Mutations in a minibinder against an Actinomycetota DUF2236 domain-containing protein

The starting design is a helical minibinder of 73 residues that lays its second helix across the target, a DUF2236 domain-containing protein from Actinomycetota. Its first helix adds a smaller contact alongside.

Target sequence, possibly one domain of the full protein: MALSAQTTTNATLAIYPWVDPIFDSSGFPARSDYVEEFWLGILGPTATWLLRRLASGFDHYPEGFELDLVETAQALGTTYRPGHESPFTRAIERLSIFGLAQKYADGLAVRTHVPLVPDRYLPRLPRHLRDAHAGYEI

Starting binder sequence: SLKEDFEELMKIMRKEVEEFASPNDSEDKLESYIDTFEFRVKVIAKKHNVKNVEEILNDFLKNILDLIFPVRQ

Folding the sequences together gives this model.
Amino acid sequence: MALSAQTTTNATLAIYPWVDPIFDSSGFPARSDYVEEFWLGILGPTATWLLRRLASGFDHYPEGFELDLVETAQALGTTYRPGHESPFTRAIERLSIFGLAQKYADGLAVRTHVPLVPDRYLPRLPRHLRDAHAGYEI
Amino acid sequence: SLKEDFEELMKIMRKEVEEFASPNDSEDKLESYIDTFEFRVKVIAKKHNVKNVEEILNDFLKNILDLIFPVRQ
């Protein structure tokens, strides 16, 4: 991730909704129980709660907002320093890796609705969750 | 129509891969384009009550892989 070098002010990241009619109509809200139950084991806790927090931001700012990286990392129980890897920077990277966010030069587009957990990831979940997930298959 | 929905999907997928995919992306990142494609196909197929989803996925998967693998090289 290519975040700018720090200044004496707070580092920020522009957050935009990543619109897709299929995800938005047929996917699962980022804040839903589905994400917590099934995506959590794939994304890990920091990325999961980051995604849910970012989606909450769109309630007041539907077209996007500036995210304070230091404050956000603290709210998630971790830290942010420009140029340093941390659970927070890895969480942003994981959202991108799994297709739930997309990096731009100065910003991050974020899905408000996620797809079904891909079949290739279901084996990472314990059996009771794999069994429960069968009811969500389309 | 089913054909129109899949043509629009392929147009969207080409734009996403061309704009964002990089030869330096991790394998998991490149696989994520396939994952999001598969979900979209399943939604479209359900919308049109299509029973042969696996065949549709296989037909379009080659097109997606051709888009991704040229970028990877």

The early part of binder helix 2 meets target Ser96, Ile97 and Phe98 and presents acidic side chains to target Arg120. The later part covers target Ile22 and Phe23, while helix 1 reaches a target strand carrying Gln102 and Tyr104. All structures and outcomes described here come from computation, not from measurement. Each variant is compared with the parent sequence, meaning the best design up to that point.

D28N/K42I ranks far lower than the starting design. Both mutations remove a charge from helix 2. Binder Asp28 pairs with target Arg120, whereas Asn28 finds no lasting partner. Binder Ile42 still leans on target Ile138 but cannot make the lysine's salt bridge to target Asp119. The lost charge pairs may explain the drop, though neither mutation can be blamed alone.

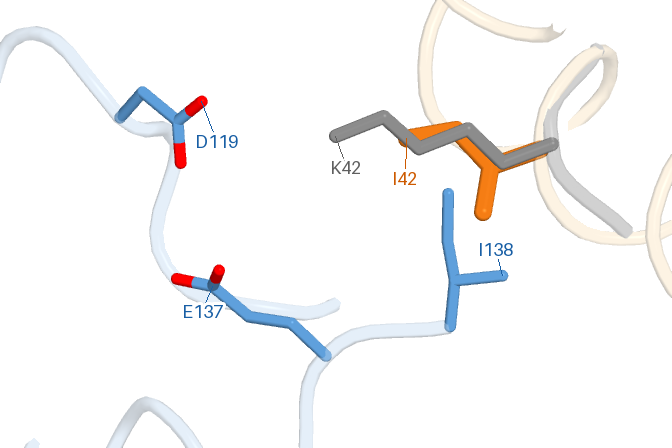
K42I beside target Asp119, Glu137 and Ile138, with the old side chain in gray, the new one in orange and target residues in blue. Here and below, any dashes link polar atoms that lie close in one sampled model; some don't hold up in repeat predictions, and the text doesn't count them.

S26G has a negative predicted effect. Binder Ser26, in the loop before helix 2, only grazes target Ile97, and glycine gives up that touch. Nearby, binder Asp28 loses target Arg120 and binder Lys29 comes off target Ile97, suggesting that a more flexible loop positions the start of the helix less well.

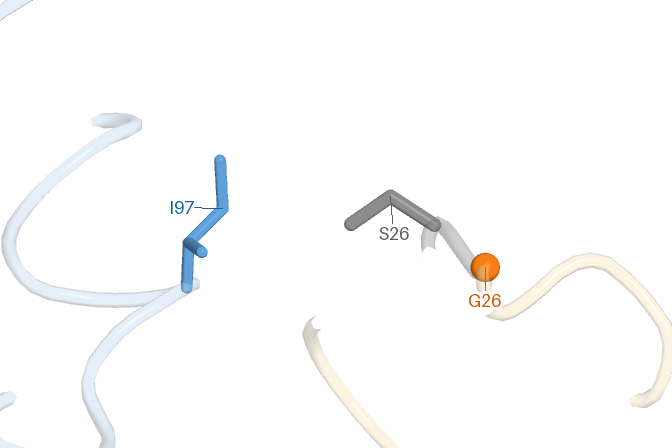
S26G near target Ile97.

R40V is predicted to destabilize the complex greatly. Arg40, on binder helix 2, forms a salt bridge with target Asp20 and lies against target Ile22 and Phe23. The short, uncharged valine keeps only the Phe23 contact. The binder also shifts on the target, and its Val43 and Ile44 leave target Ile22.

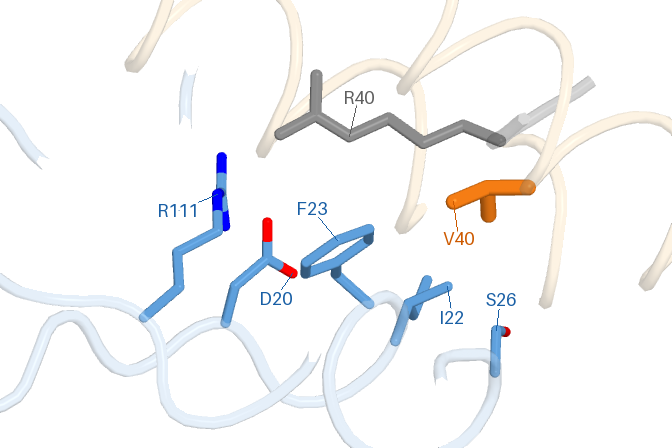
R40V among target Asp20, Ile22, Phe23 and Arg111.

S32G/I44A leaves the ranking essentially unchanged and is not kept. On helix 2, binder Ser32 gives up a hydrogen bond to the backbone of target Ile97 and its contact with target Phe98, while binder Ala44 falls short of target Ile22. These contacts may be dispensable, or a new salt bridge between binder Glu16 and target Arg111 may offset their loss.

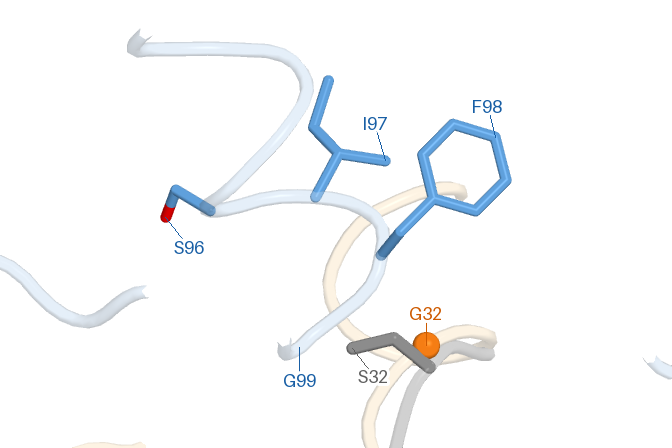
S32G beside target Ser96, Ile97, Phe98 and Gly99.

E31M is predicted to boost binding, and this variant becomes the parent sequence. Glu31, on binder helix 2, both rests against target Arg120 and pairs with its charge. Methionine keeps the packing without the salt bridge. With binder Asp28 and Asp35 already engaging that arginine, a flexible nonpolar neighbor may serve better than another acid.

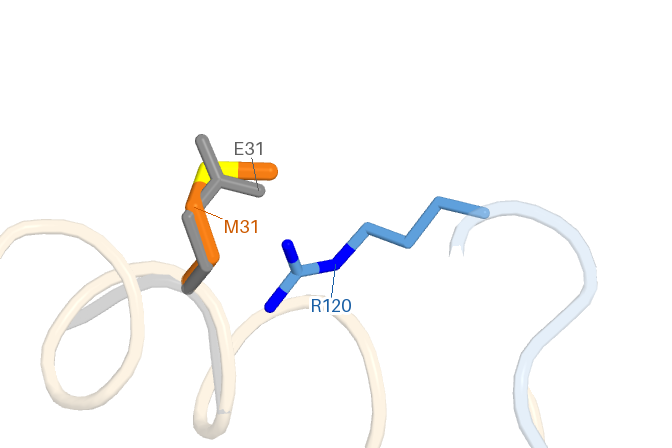
E31M next to target Arg120.

R40K is computed to be about neutral, so the parent keeps its arginine. The binder's lysine preserves the salt bridge to target Asp20 and the packing against target Ile22 and Phe23. It also avoids the arginine's close approach to the positive target Arg111, without evident benefit. Either long, basic side chain appears to fit.

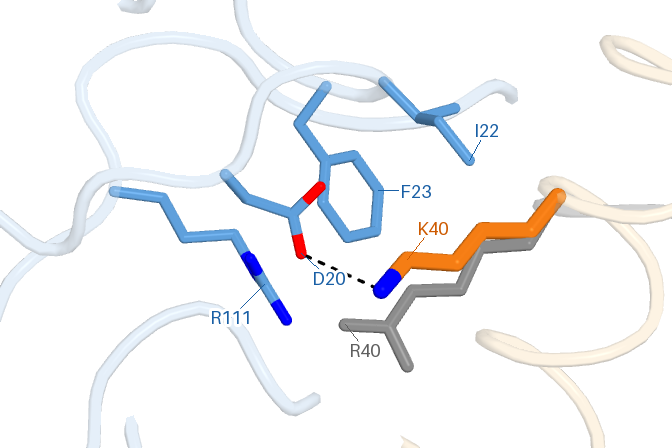
R40K with target Asp20, Ile22, Phe23 and Arg111.

For K29N, the predicted effect is strongly negative. Lys29, early in binder helix 2, hydrogen bonds to the backbone of target Ser96 and lies along target Ser96 and Ile97. Asparagine holds none of these contacts. It probably lacks the reach of lysine, whose carbon chain can pack while its amine meets a backbone carbonyl.

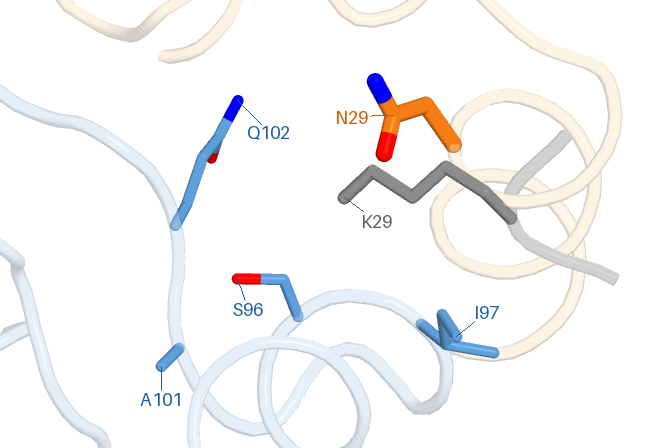
K29N near target Ser96, Ile97, Ala101 and Gln102.

D35I ranks lower than the parent. Asp35, midway along binder helix 2, touches target Pro118 and forms a salt bridge with target Arg120. Isoleucine instead packs against target Phe98, Pro118 and Tyr121. Binder Asp28 also loses its bridge to that arginine, and binder Lys29 its hydrogen bond to target Ser96. The added nonpolar contact apparently does not repay these polar losses.

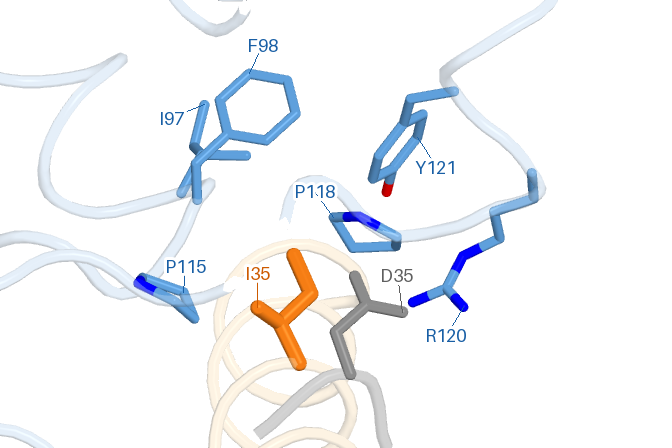
D35I among target Phe98, Pro118, Arg120 and Tyr121.

E16F/F20N is computed to be highly unfavorable. On helix 1, replacing binder Glu16 removes an acid from the vicinity of target Asp20, but the new phenylalanine finds no stable contact. Binder Asn20 trades the old ring's packing on target Gln102 and Tyr104 for a hydrogen bond to that glutamine. Binder Asp28 and Lys29 lose contacts too, so the cost may arise partly on helix 2.

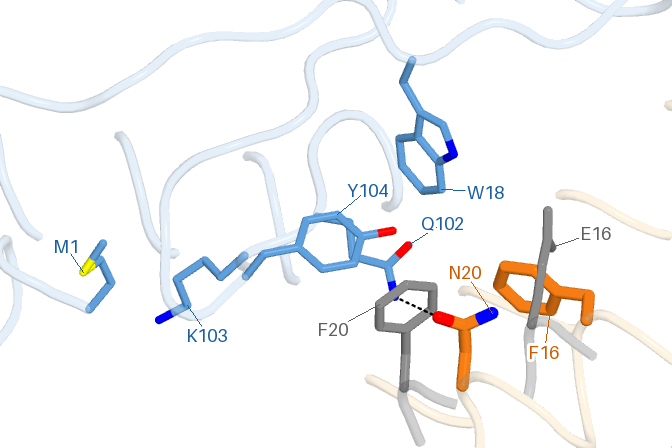
E16F and F20N with target Trp18, Gln102, Lys103 and Tyr104.

D28E/R40A is predicted to diminish binding sharply. In the parent, binder Asp28 bridges target Arg120 and Arg124. Glutamate keeps only the latter and adds packing on target Ile97 and Phe98. Binder Ala40 still touches target Ile22 but loses target Asp20 and Phe23. The resemblance to R40V points toward position 40, although this pair does not isolate it.

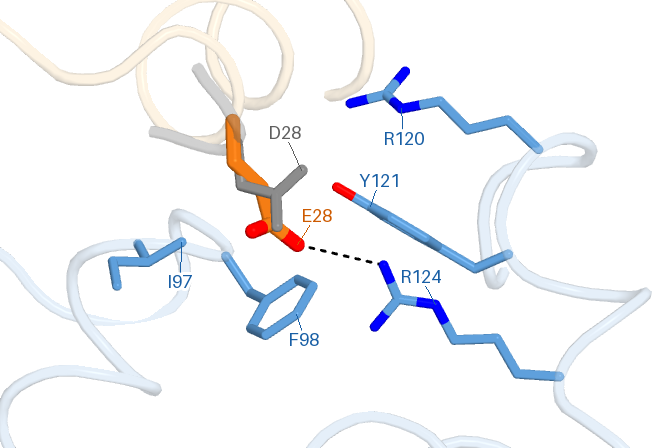
D28E beside target Ile97, Phe98, Arg120 and Arg124.

F20N/P70E ranks level with the parent and is not adopted. Here binder Asn20 stays against target Gln102 and Tyr104 and hydrogen bonds to the tyrosine, which may compensate for the missing ring. Binder position 70 lies in a loop and has no persistent target contact as either proline or glutamate.

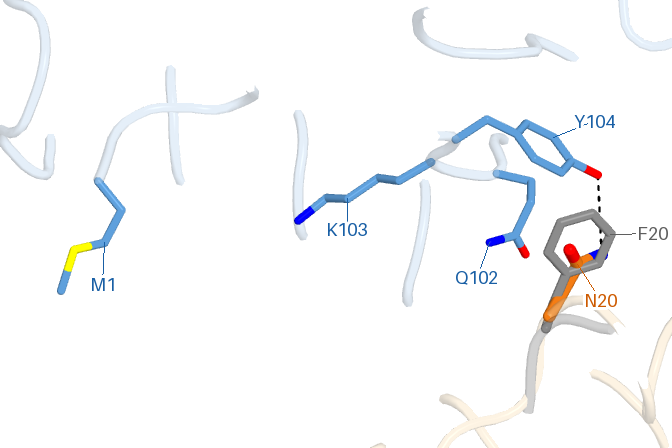
F20N near target Met1, Gln102, Lys103 and Tyr104.

With D35E, the predicted effect is negative. The binder's glutamate retains the aspartate's contacts with target Pro118 and Arg120, including the salt bridge, so the local contacts do not explain the result. Elsewhere, new hydrogen bonds form, while binder Lys29 loses its bond to target Ser96 and binder Lys42 its bridge to target Glu137. The extra length may alter how the helix sits.

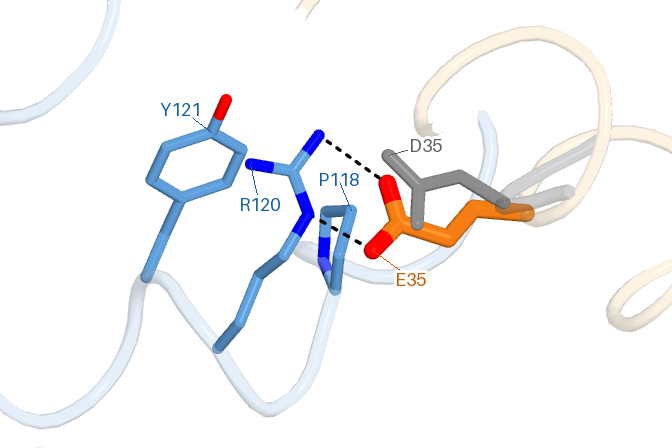
D35E with target Pro118, Arg120 and Tyr121.

E19A makes no appreciable difference to the ranking and is not carried forward. Neither side chain at this position on binder helix 1 engages the target consistently, which fits the outcome.

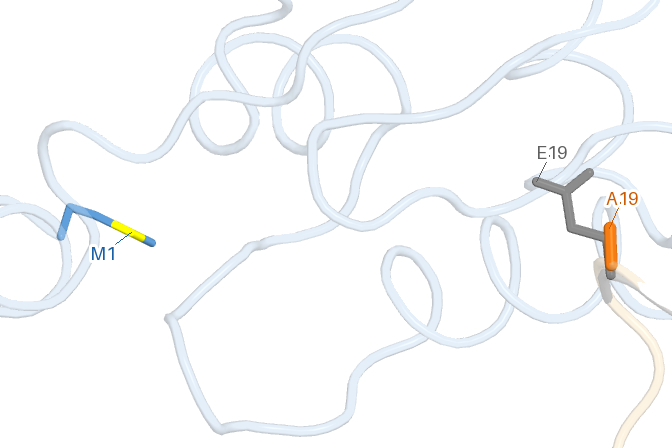
E19A and target Met1.

F37A/D59E ranks higher, and both mutations join E31M in the parent sequence. Neither binder position 37 on helix 2 nor position 59 on helix 3 holds a target contact before or after. Binder Phe39, however, gains target Ile22, Ser26 and Ile138 while leaving target Leu116. An indirect adjustment of helix 2 is plausible, but the gain cannot be assigned to either mutation.

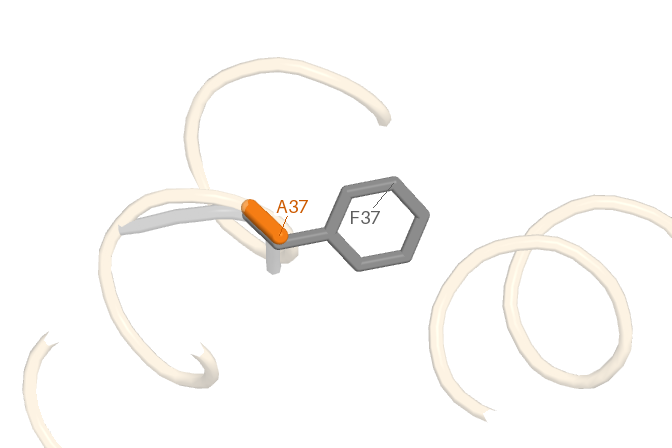
F37A, with no target residue close enough to be drawn.

F39N is predicted to destabilize the complex severely. Phe39, on binder helix 2, occupies a largely nonpolar patch formed by target Ile22, Phe23, Ser26, Gly27, Pro115 and Ile138. Asparagine keeps only Phe23 and Pro115 from that patch and hydrogen bonds to the backbone of target Leu116. That bond seems a poor substitute for the broad surface of an aromatic ring.

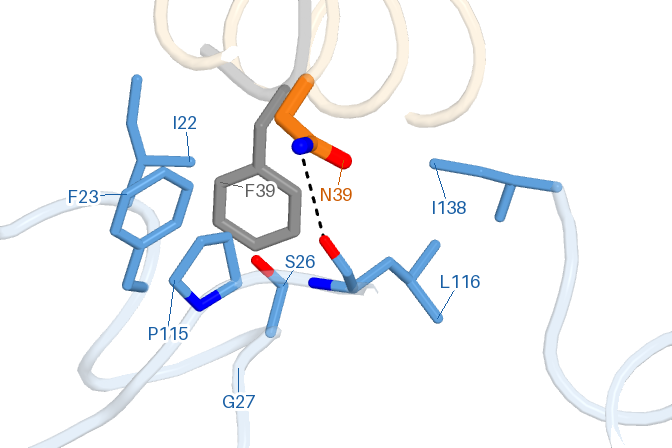
F39N among target Ile22, Phe23, Pro115, Leu116 and Ile138.

F20N alone has a neutral predicted effect, and the parent stays as it is. Binder Asn20 keeps target Gln102 but loses target Tyr104, while binder Lys29 gains a hydrogen bond to that glutamine. This tolerance suggests that the drop with E16F/F20N comes from E16F or from the combination, although that variant has a different parent.

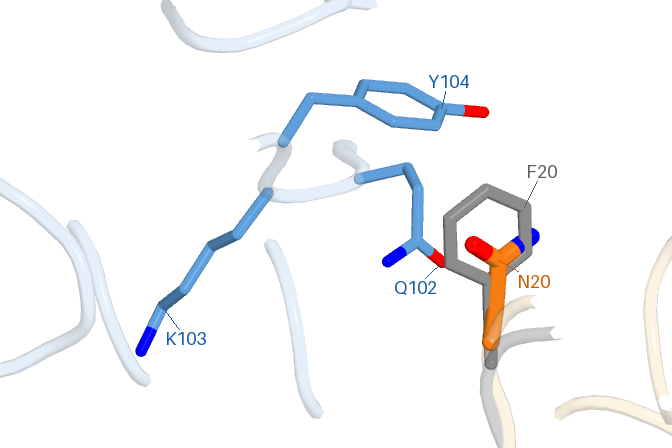
F20N beside target Gln102, Lys103 and Tyr104.

D28E alone ranks about even with the parent and is not retained. The longer binder side chain gives up target Arg120, keeps its salt bridge to target Arg124 and settles against target Ile97 and Phe98. The new packing appears to balance the lost charge pair.

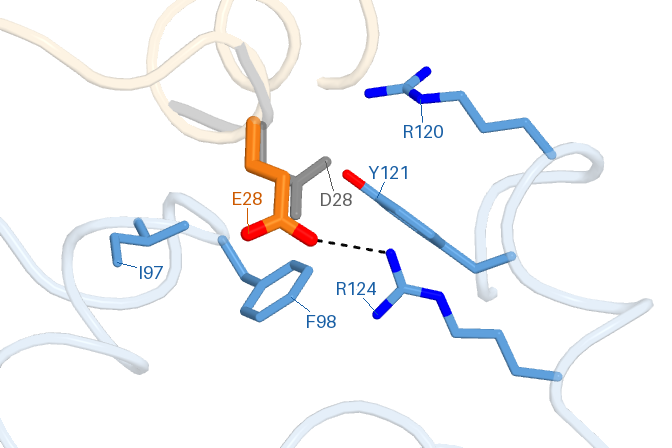
D28E with target Ile97, Phe98, Arg120 and Arg124.

R40A alone is computed to be unfavorable. The binder's alanine reaches target Ile22 but not target Asp20 or Phe23, and neighboring binder Phe39 slips off target Ile22 and Ser26. Since valine also ranks lower and lysine holds level, this position seems to need length and a positive charge.

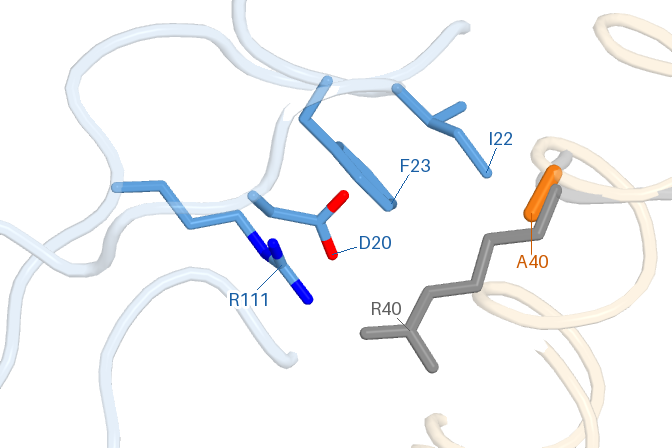
R40A near target Asp20, Ile22, Phe23 and Arg111.

T36Q leaves predicted binding much the same and is not kept. On binder helix 2, glutamine preserves the threonine's contact with target Phe23 and adds a hydrogen bond to target Arg111. The cost of ordering a longer polar side chain may cancel what that bond provides.

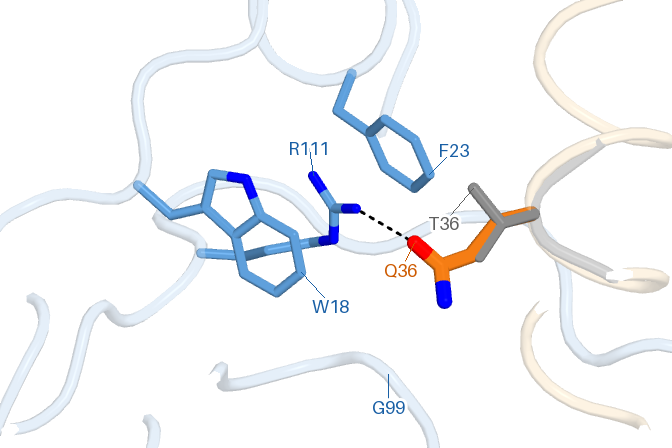
T36Q among target Trp18, Phe23, Gly99 and Arg111.

The best design overall is E31M/F37A/D59E, which ranks far higher than the starting design and has a confidently predicted interface.

Its sequence is: SLKEDFEELMKIMRKEVEEFASPNDSEDKLMSYIDTAEFRVKVIAKKHNVKNVEEILNEFLKNILDLIFPVRQ

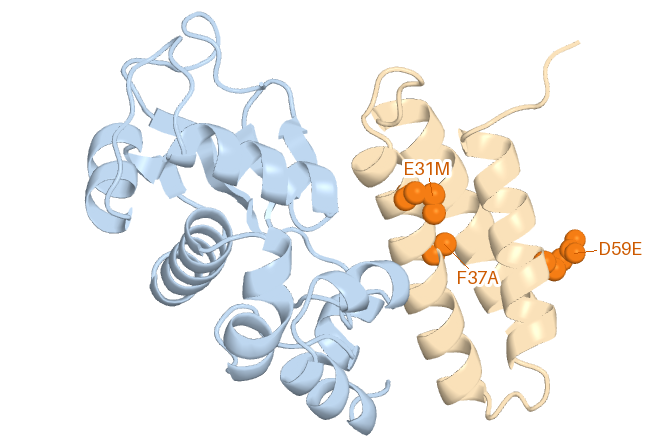
The whole final complex, with the target in pale blue, the binder in pale orange and the side chains that differ from the start as orange spheres.

Against this target, the predictions favor an interface carried by binder helix 2. They prefer a large aromatic side chain at binder position 39, over target Phe23 and Pro115, and arginine or lysine at binder position 40, reaching target Asp20. They also favor binder Lys29 against target Ser96 and Ile97, with a short acid at binder position 35 and methionine at 31 beside target Arg120. Either acid serves at binder position 28, and the binder's Ala37 and Glu59 are favored as a pair, apparently indirectly. Binder positions 19, 20 and 36 tolerate the single substitutions tried.

The predictions disfavor small side chains at binder positions 29, 39 and 40, isoleucine or glutamate at 35, glycine at 26, and the pairs D28N/K42I and E16F/F20N. They give little reason to add a hydrogen bond or nonpolar contact at the expense of the main helix 2 interactions.